A histidine projects from a helix of the target, an N-acetyltransferase from the Terrabacteria group, in the middle of the site that a 73-residue minibinder is designed to cover. Nonpolar side chains lie beside it, and charged ones sit toward the edges.

Target sequence: MGFIAEHNAIRYIDDKTGATLAEVTFPEMAPGVVQIDHTFVDESLRGQGIAGQLLARAANAIEAAGLRATPTCSYAVHWFAKHPERTELLADAEPPTSGSVQTTSGHRR

Starting binder sequence: MISLEEFKRNLKSDEPDYDAQMDFLREQVRSGSSAFPEGMEYMDSFYRSMSPKIFRIAKRILREKREKILARQ

In silico complex, binder last:
């Protein structure tokens, strides 16, 4: 079992099977801003603090990259609520409304 | 399904069970229980005590949860 940092994700991998047992994703939503849009933890890992470790590692990676974050999944919002010392990482922008803040049409319309 | 007291504890925990949260809320709507508006108000009050940035984000998420639950017919 181990945490693996990827581009815009932290994953928790079962070394034996190669299965992703937990993950957090933070794709770019705007220049300099990532959206923490997905947190998953397999039921077998519930109560072991894995979700909190995913968010802490994601926050550190985002900060180290000089980026800001917009949490849009329930756990990410909850995690930042419980960690007020990290609220400086949050972008001031309102979270996406319909699942896409940058539509394929762009902003010319 | 969890009780109202367990729902409140679940919200405060380090790793909330969001399936249990939604199951609780849906059941209260189905049964017409006053625990539905009480549970929604509890979540609102919890996030309202946070920073302004967090509350704005949480308010949108809470609205989406409410709409999803009520739209289930």
């Amino acid at each position: 079992m181990g945490f693996i940092a990827e581009h815009n994700a932290i994953r928790y991998i079962d070394d034996k099977t190669g299965a992703t047992l937990a993950e957090v994703t933070f794709p770019e939503m705007a220049p300099g801003v990532v959206q923490i849009d997905h947190t998953f933890v397999d039921e077998s890992l519930r109560g072991q603090g894995i979700a909190g470790q995913l968010l802490a590692r994601a926050a550190n990676a985002i900060e180290a990259a000089g980026l800001r974050a917009t949490p849009t999944c329930s756990y990410a919002v909850h995690w930042f609520a419980k960690h007020p010392e990290r609220t400086e990482l949050l972008a001031d922008a309102e979270p996406p409304t319909s699942g896409s803040v940058q539509t394929t049409s762009g902003h010319r319309r | 399904m969890i009780s109202l007291e367990e729902f409140k504890r679940n919200l405060k925990s380090d790793e909330p069970d969001y399936d249990a949260q939604m199951d609780f809320l849906r059941e209260q709507v189905r049964s017409g229980s006053s625990a539905f508006p009480e549970g929604m108000e509890y979540m609102d009050s919890f996030y309202r005590s946070m920073s302004p940035k967090i509350f704005r984000i949480a308010k949108r998420i809470l609205r989406e949860k409410r709409e999803k639950i009520l739209a289930r017919q």

All structures and changes in binding described here come from computer prediction, and none from laboratory measurement.

That histidine is the target's His78. Binder residues 11 to 18, spanning the end of helix 1, a loop and the start of helix 2, meet it along with the target's Arg46, Tyr75 and Lys82. Binder helix 3 rests against the target's His78 and Ala81, while helix 4 covers the target's Pro71, Val77, Phe80 and Leu90. Each variant mutates the reference, meaning the best binder so far, and is compared with it.

What does L11I, which moves a side-chain branch closer to the backbone in helix 1, do to the starting design?

Result: The predicted effect is neutral. The backbone of binder Leu11 hydrogen-bonds to the target's His78, whereas isoleucine only grazes it. Binder Tyr47 also loses its bond to that histidine, suggesting that neither bond is essential. Leucine stays.

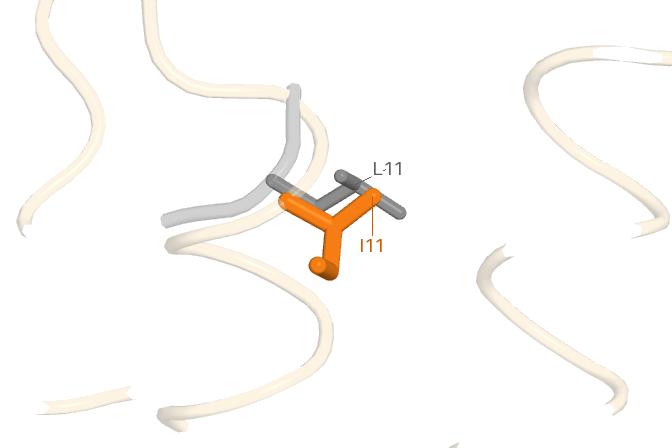
L11I, with no target residue near enough to draw; close-ups show old side chains in gray, new ones in orange and target residues in blue. Here and below, any dashes link polar atoms that lie close in one sampled model; only those that persist from model to model count as bonds in the text.

What happens when Y18F removes a hydroxyl at the start of helix 2?

Result: The predicted effect is positive. Binder Tyr18 lies against the target's Ser74 and Tyr75 and hydrogen-bonds to the serine's backbone. Phenylalanine gives up the bond, keeps the packing and also reaches the target's His78, so a snug ring may be worth more here than a polar contact. Y18F joins the reference.

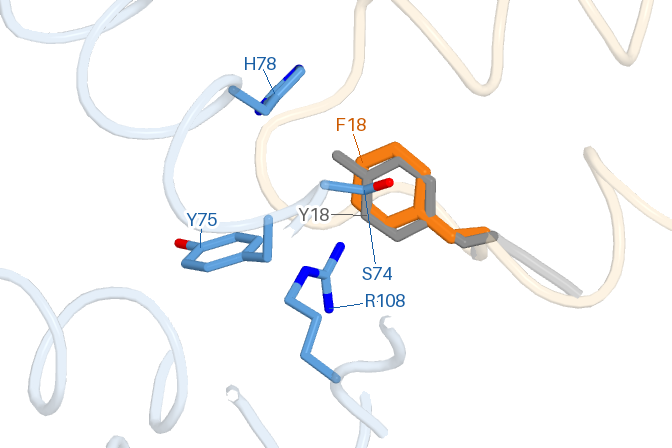
Y18F beside the target's Ser74, Tyr75 and His78.

How does P16S/I54G fare, changing the loop after helix 1 together with helix 4?

Result: It has a large negative predicted effect. In the reference, binder Pro16 rests on the target's His78, and binder Ile54 on the target's Phe80, Ala81 and Leu90. The variant cannot be placed reliably on the target. Both mutations remove nonpolar surface and loosen the backbone, so either could be responsible.

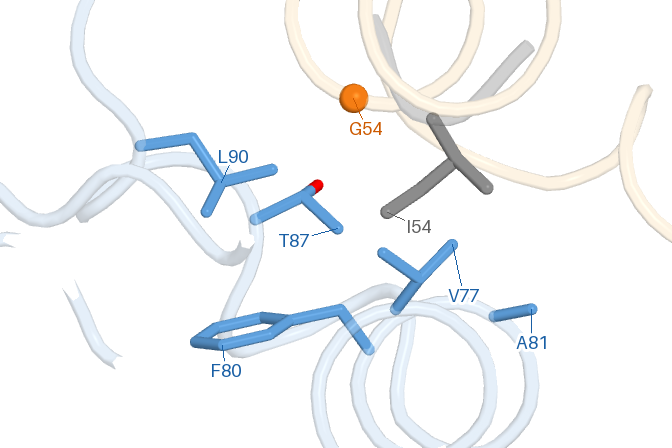
I54G among the target's Phe80, Ala81 and Leu90.

What if both mutations fall within that loop, as in S13N/P16G?

Result: The predicted effect is strongly negative, and no dependable bound arrangement emerges. Binder Ser13 normally bonds through its backbone to the target's His78 and Lys82. Proline's rigidity may hold the loop in shape for those bonds, although neither variant that removes it does so alone.

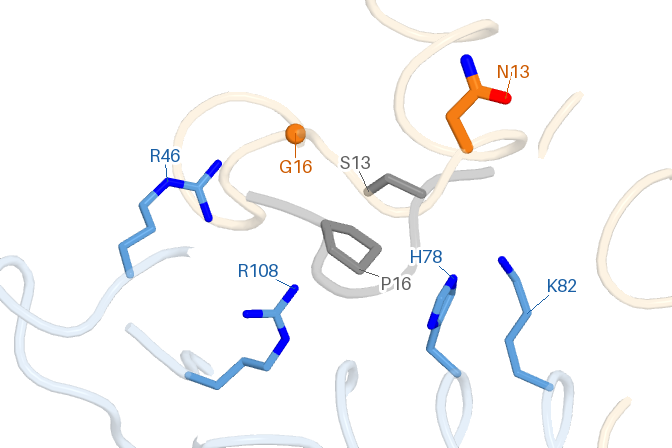
S13N/P16G laid onto the reference pose, near the target's Arg46, His78 and Lys82.

How does helix 4 respond to a polar side chain, introduced by I61N?

Result: Predicted binding is essentially unchanged. Binder Ile61 contacts the target's Thr72 and Val77; asparagine still touches the valine and hydrogen-bonds to the threonine's backbone. The new bond may offset the lost nonpolar surface. The reference remains as it is.

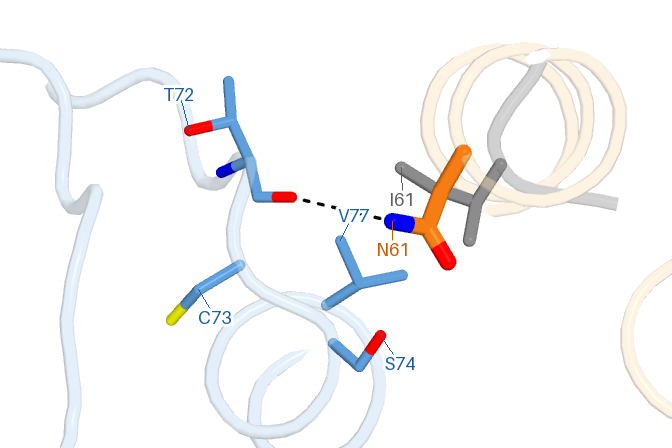
I61N with the target's Thr72, Ser74 and Val77.

What comes of D19Q/A58F, which removes a charge from helix 2 and adds a ring to helix 4?

Result: The pair has a negative predicted effect. Binder position 19 has no lasting target contact in either form, and position 58 only brushes the target's Val77, even as phenylalanine. Binder Leu11 loses its bond to the target's His78, but neutral variants lose it too, so the contacts leave this outcome unexplained.

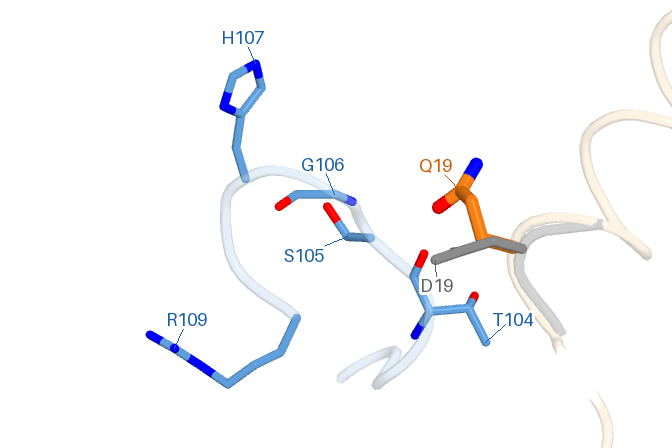
D19Q near the target's Thr104, His107 and Arg109.

What follows when K53S/K65L replaces two lysines on helix 4?

Result: The effect on predicted binding is large and negative. Binder Lys53 lies along the target's Leu90 and Asp92, while serine scarcely reaches the leucine. Binder Lys65 hydrogen-bonds to the target's Ser74, which its replacement cannot do. Long side chains with polar tips seem useful, but the two losses cannot be weighed separately.

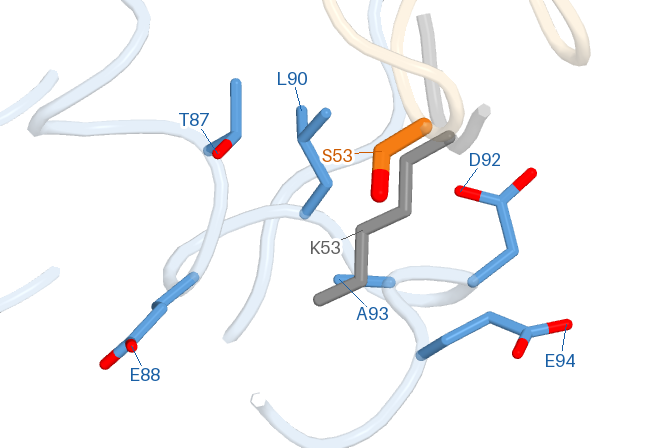
K53S beside the target's Thr87, Leu90 and Asp92.

What does a change of shape alone, I61L, do on helix 4?

Result: Its predicted effect is positive. Binder Leu61 keeps the contact with the target's Val77 and leans on the target's Ser74 in place of Thr72. Since asparagine matches isoleucine here, leucine's advantage probably lies in its shape or its preference for helices more than in being nonpolar. I61L is carried forward.

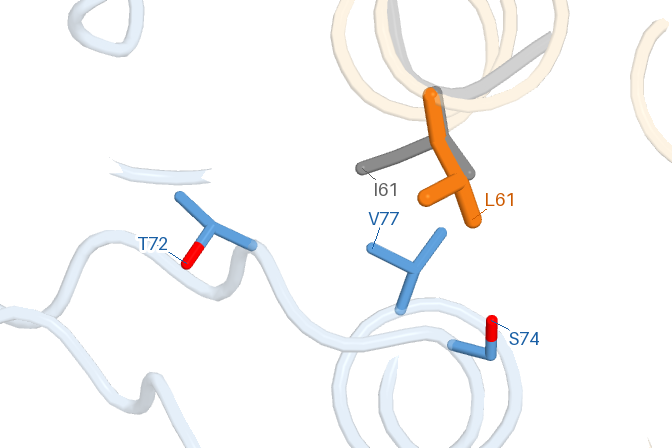
I61L with the target's Thr72, Ser74 and Val77.

One helical turn earlier, what is the effect of I57Q?

Result: The prediction is sharply negative. Binder Ile57 nestles among the target's Pro71, Val77 and Leu90, and with glutamine the binder has no convincing placement. A likely reason is that an amide must shed water to enter this nonpolar patch and finds little to bond with there.

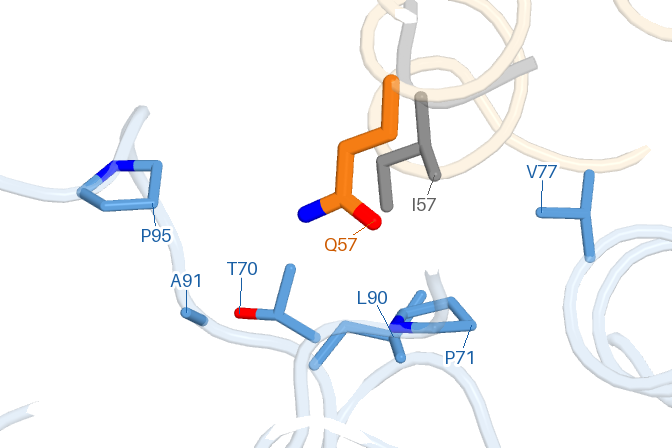
I57Q among the target's Pro71, Val77 and Leu90.

And K68T, toward the far end of helix 4?

Result: The predicted effect is negligible. Neither lysine nor threonine holds a steady contact with the target, consistent with a position outside the interface. The reference keeps lysine.

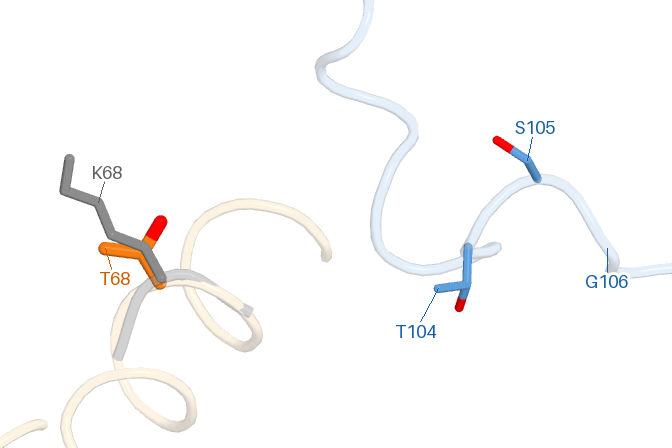
K68T near the target's Thr104, Ser105 and Gly106.

What happens when D17F trades an acid for an aromatic ring just before helix 2?

Result: A strongly negative effect is predicted. Binder Asp17 sits against the target's Arg46 and forms a salt bridge with it. Phenylalanine cannot supply that charge pairing, which may be why the modelled complex becomes uncertain.

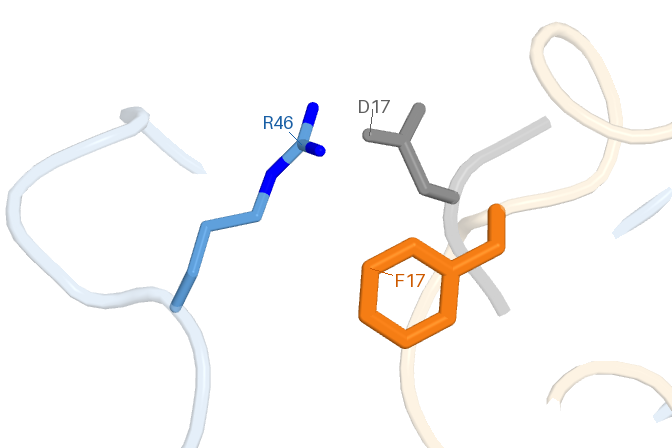
D17F facing the target's Arg46.

How does a smaller nonpolar side chain, D17L, do in the same place?

Result: Again the predicted effect is strongly negative, with no trustworthy pose. Leucine branches much as aspartate does, so the bulk of a ring cannot explain both outcomes. The missing salt bridge to the target's Arg46 is the likelier common cause.

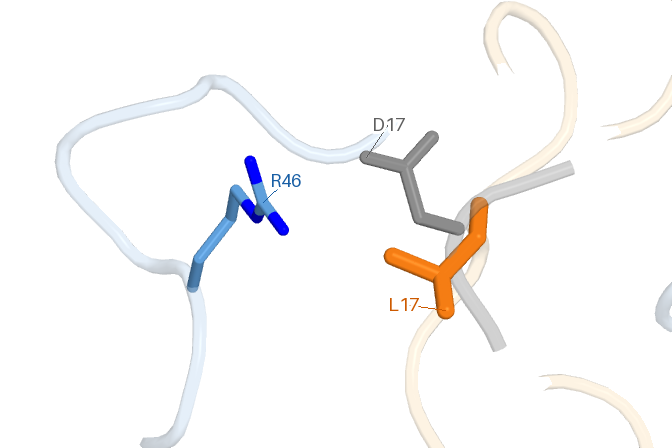
D17L facing the target's Arg46.

What about K68Q, which puts a long, uncharged side chain near the end of helix 4?

Result: This is neutral in the prediction. Like lysine and threonine, glutamine finds no regular partner on the target, so charge here appears to matter little. The mutation is not adopted.

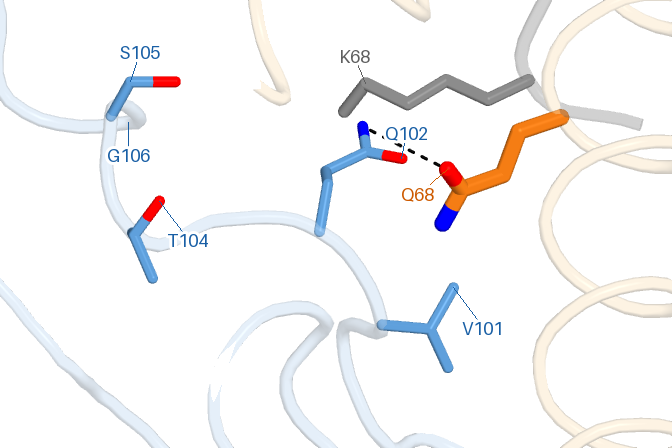
K68Q near the target's Val101, Gln102 and Thr104.

What does F18E, placing an acid at the start of helix 2, do?

Result: Its predicted effect is large and negative. The ring of binder Phe18 contacts the target's Ser74, Tyr75 and His78, whereas the glutamate variant has no well-defined position on the target. A flexible, charged side chain is probably a poor substitute for that flat surface.

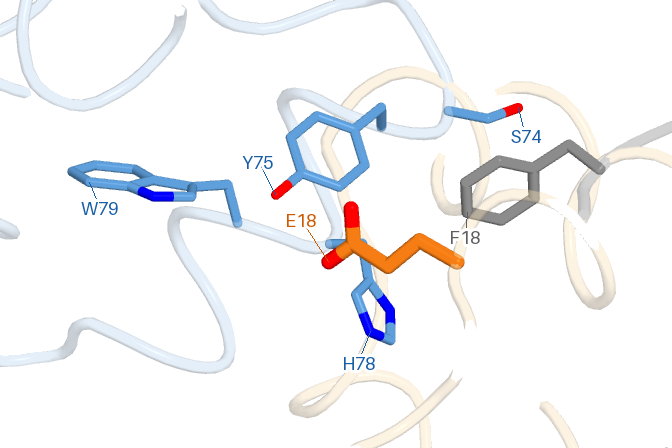
F18E laid onto the reference pose, with the target's Ser74, Tyr75, His78 and Trp79.

What if F18Y restores the starting tyrosine, now that the binder carries Leu61?

Result: The predicted effect is strongly negative. Tyrosine still meets the target's Ser74 and Tyr75, but loses His78 and does not recover its original hydrogen bond. Binder Tyr47 and Arg60 also lose contacts with the target's His78 and Pro95, respectively. The comparison thus favors phenylalanine in both directions, perhaps because the hydroxyl shifts the ring.

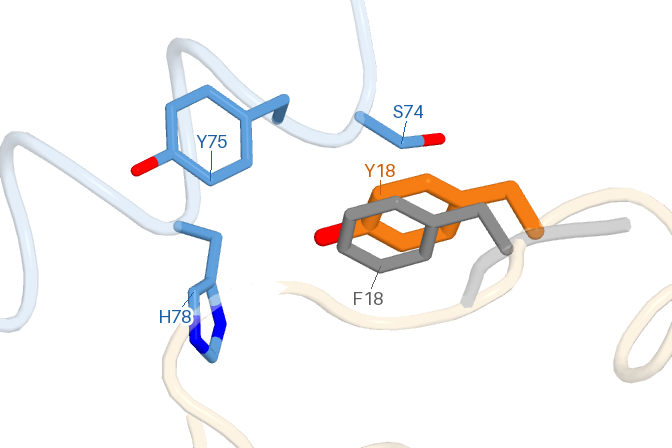
F18Y beside the target's Ser74, Tyr75 and His78.

How does Y47L/K65Y fare, taking a tyrosine from helix 3 and adding one to helix 4?

Result: Together they have a large negative predicted effect, leaving the binder's placement in doubt. In the reference, binder Tyr47 bonds to the target's His78 and rests on its Ala81, while binder Lys65 bonds to the target's Ser74. Both variants that replace this lysine do badly, but each carries another mutation.

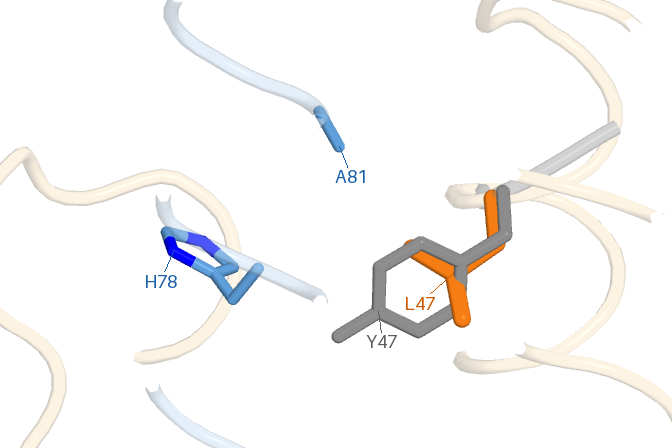
Y47L with the target's His78 and Ala81.

What comes of K12E/F55Y, a charge reversal in helix 1 paired with an added hydroxyl in helix 4?

Result: The predicted effect is positive. Binder position 12 bonds through its backbone to the target's Lys82 before and after, and position 55 stays clear of lasting contact. Glutamate may suit the nearby positive charge better than lysine does, but no new salt bridge appears and neither mutation is tested alone. Both enter the reference, although binder Tyr47 loses its bond to the target's His78.

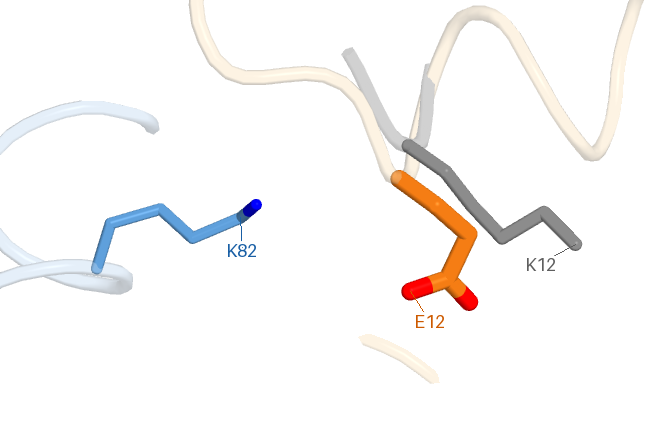
K12E beside the target's Lys82.

What happens with E12N/S51L, which alters helix 1 and the loop leading into helix 4?

Result: The prediction turns sharply negative, and no reliable complex is modelled. Asparagine removes the charge near the target's Lys82, while leucine adds bulk where binder Ser51 only skims the target's Thr87. Serines often stabilize the start of a helix, which could matter here, but the contacts do not settle the cause.

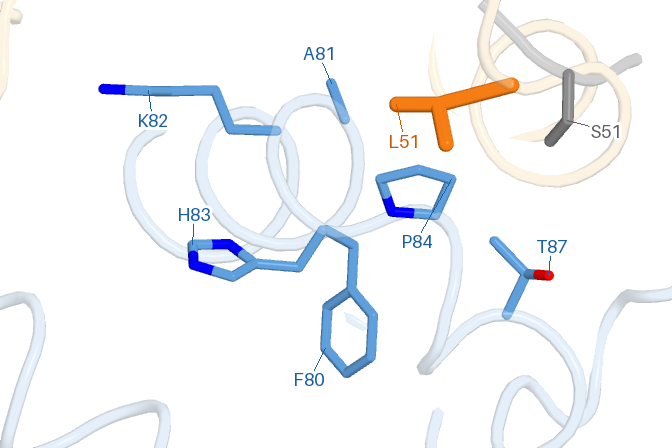
S51L near the target's Phe80, Pro84 and Thr87.

What does L11V/E64H do, with a shorter side chain in helix 1 and a histidine in helix 4?

Result: The net predicted effect is neutral. Binder Val11 loses the backbone bond to the target's His78, and binder position 64 has no steady partner either way. The salt bridge from binder Asp17 to the target's Arg46 also drops out, a caution that this bridge alone may not explain the aspartate's value. Neither mutation is kept.

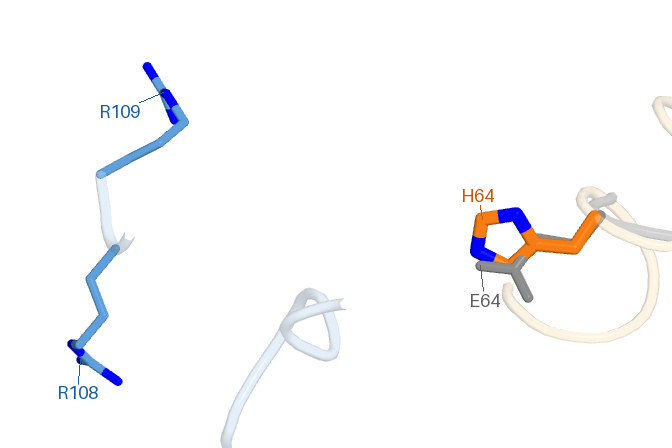
E64H near the target's Arg108 and Arg109.

The best design overall carries K12E/Y18F/F55Y/I61L, and relative to the start their combined predicted effect is large and positive.

Final binder sequence: MISLEEFKRNLESDEPDFDAQMDFLREQVRSGSSAFPEGMEYMDSFYRSMSPKIYRIAKRLLREKREKILARQ

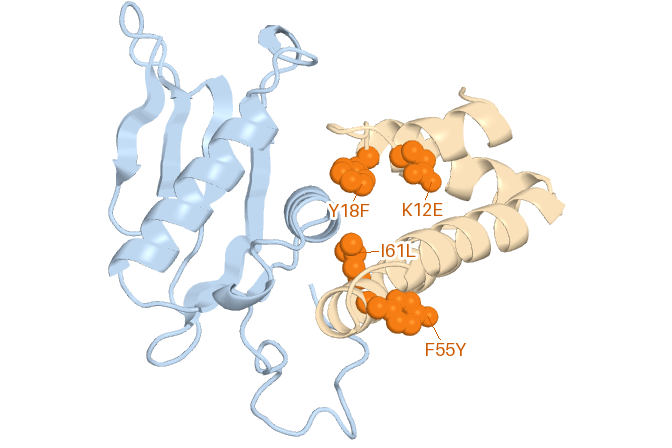
The final complex, with the target in pale blue, the binder in pale orange and side chains that differ from the start as orange spheres.

What, then, does this target want from a binder? Around the target's His78, the predictions favor phenylalanine at binder position 18 over tyrosine or glutamate, next to a loop that retains Pro16. They favor acidic binder residues facing the target's positive charges, with Asp17 opposite the target's Arg46 and Asp14 opposite its Lys82, though Asp14 is never varied. Binder Glu12 and Tyr55 are supported only as a pair.

Across the target's nonpolar patch, the predictions favor aliphatic side chains on binder helix 4: Ile57, Leu61 and, on the evidence of a double mutant, Ile54. Paired mutations also argue for keeping the binder's Tyr47, Ser51, Lys53 and Lys65, whereas its positions 11, 64 and 68 tolerate the substitutions tried. The changes to avoid, by these predictions, are a nonpolar residue at binder position 17, a hydroxyl or acid at 18, a polar amide at 57, and probably glycine in place of the packing residues at 16 and 54.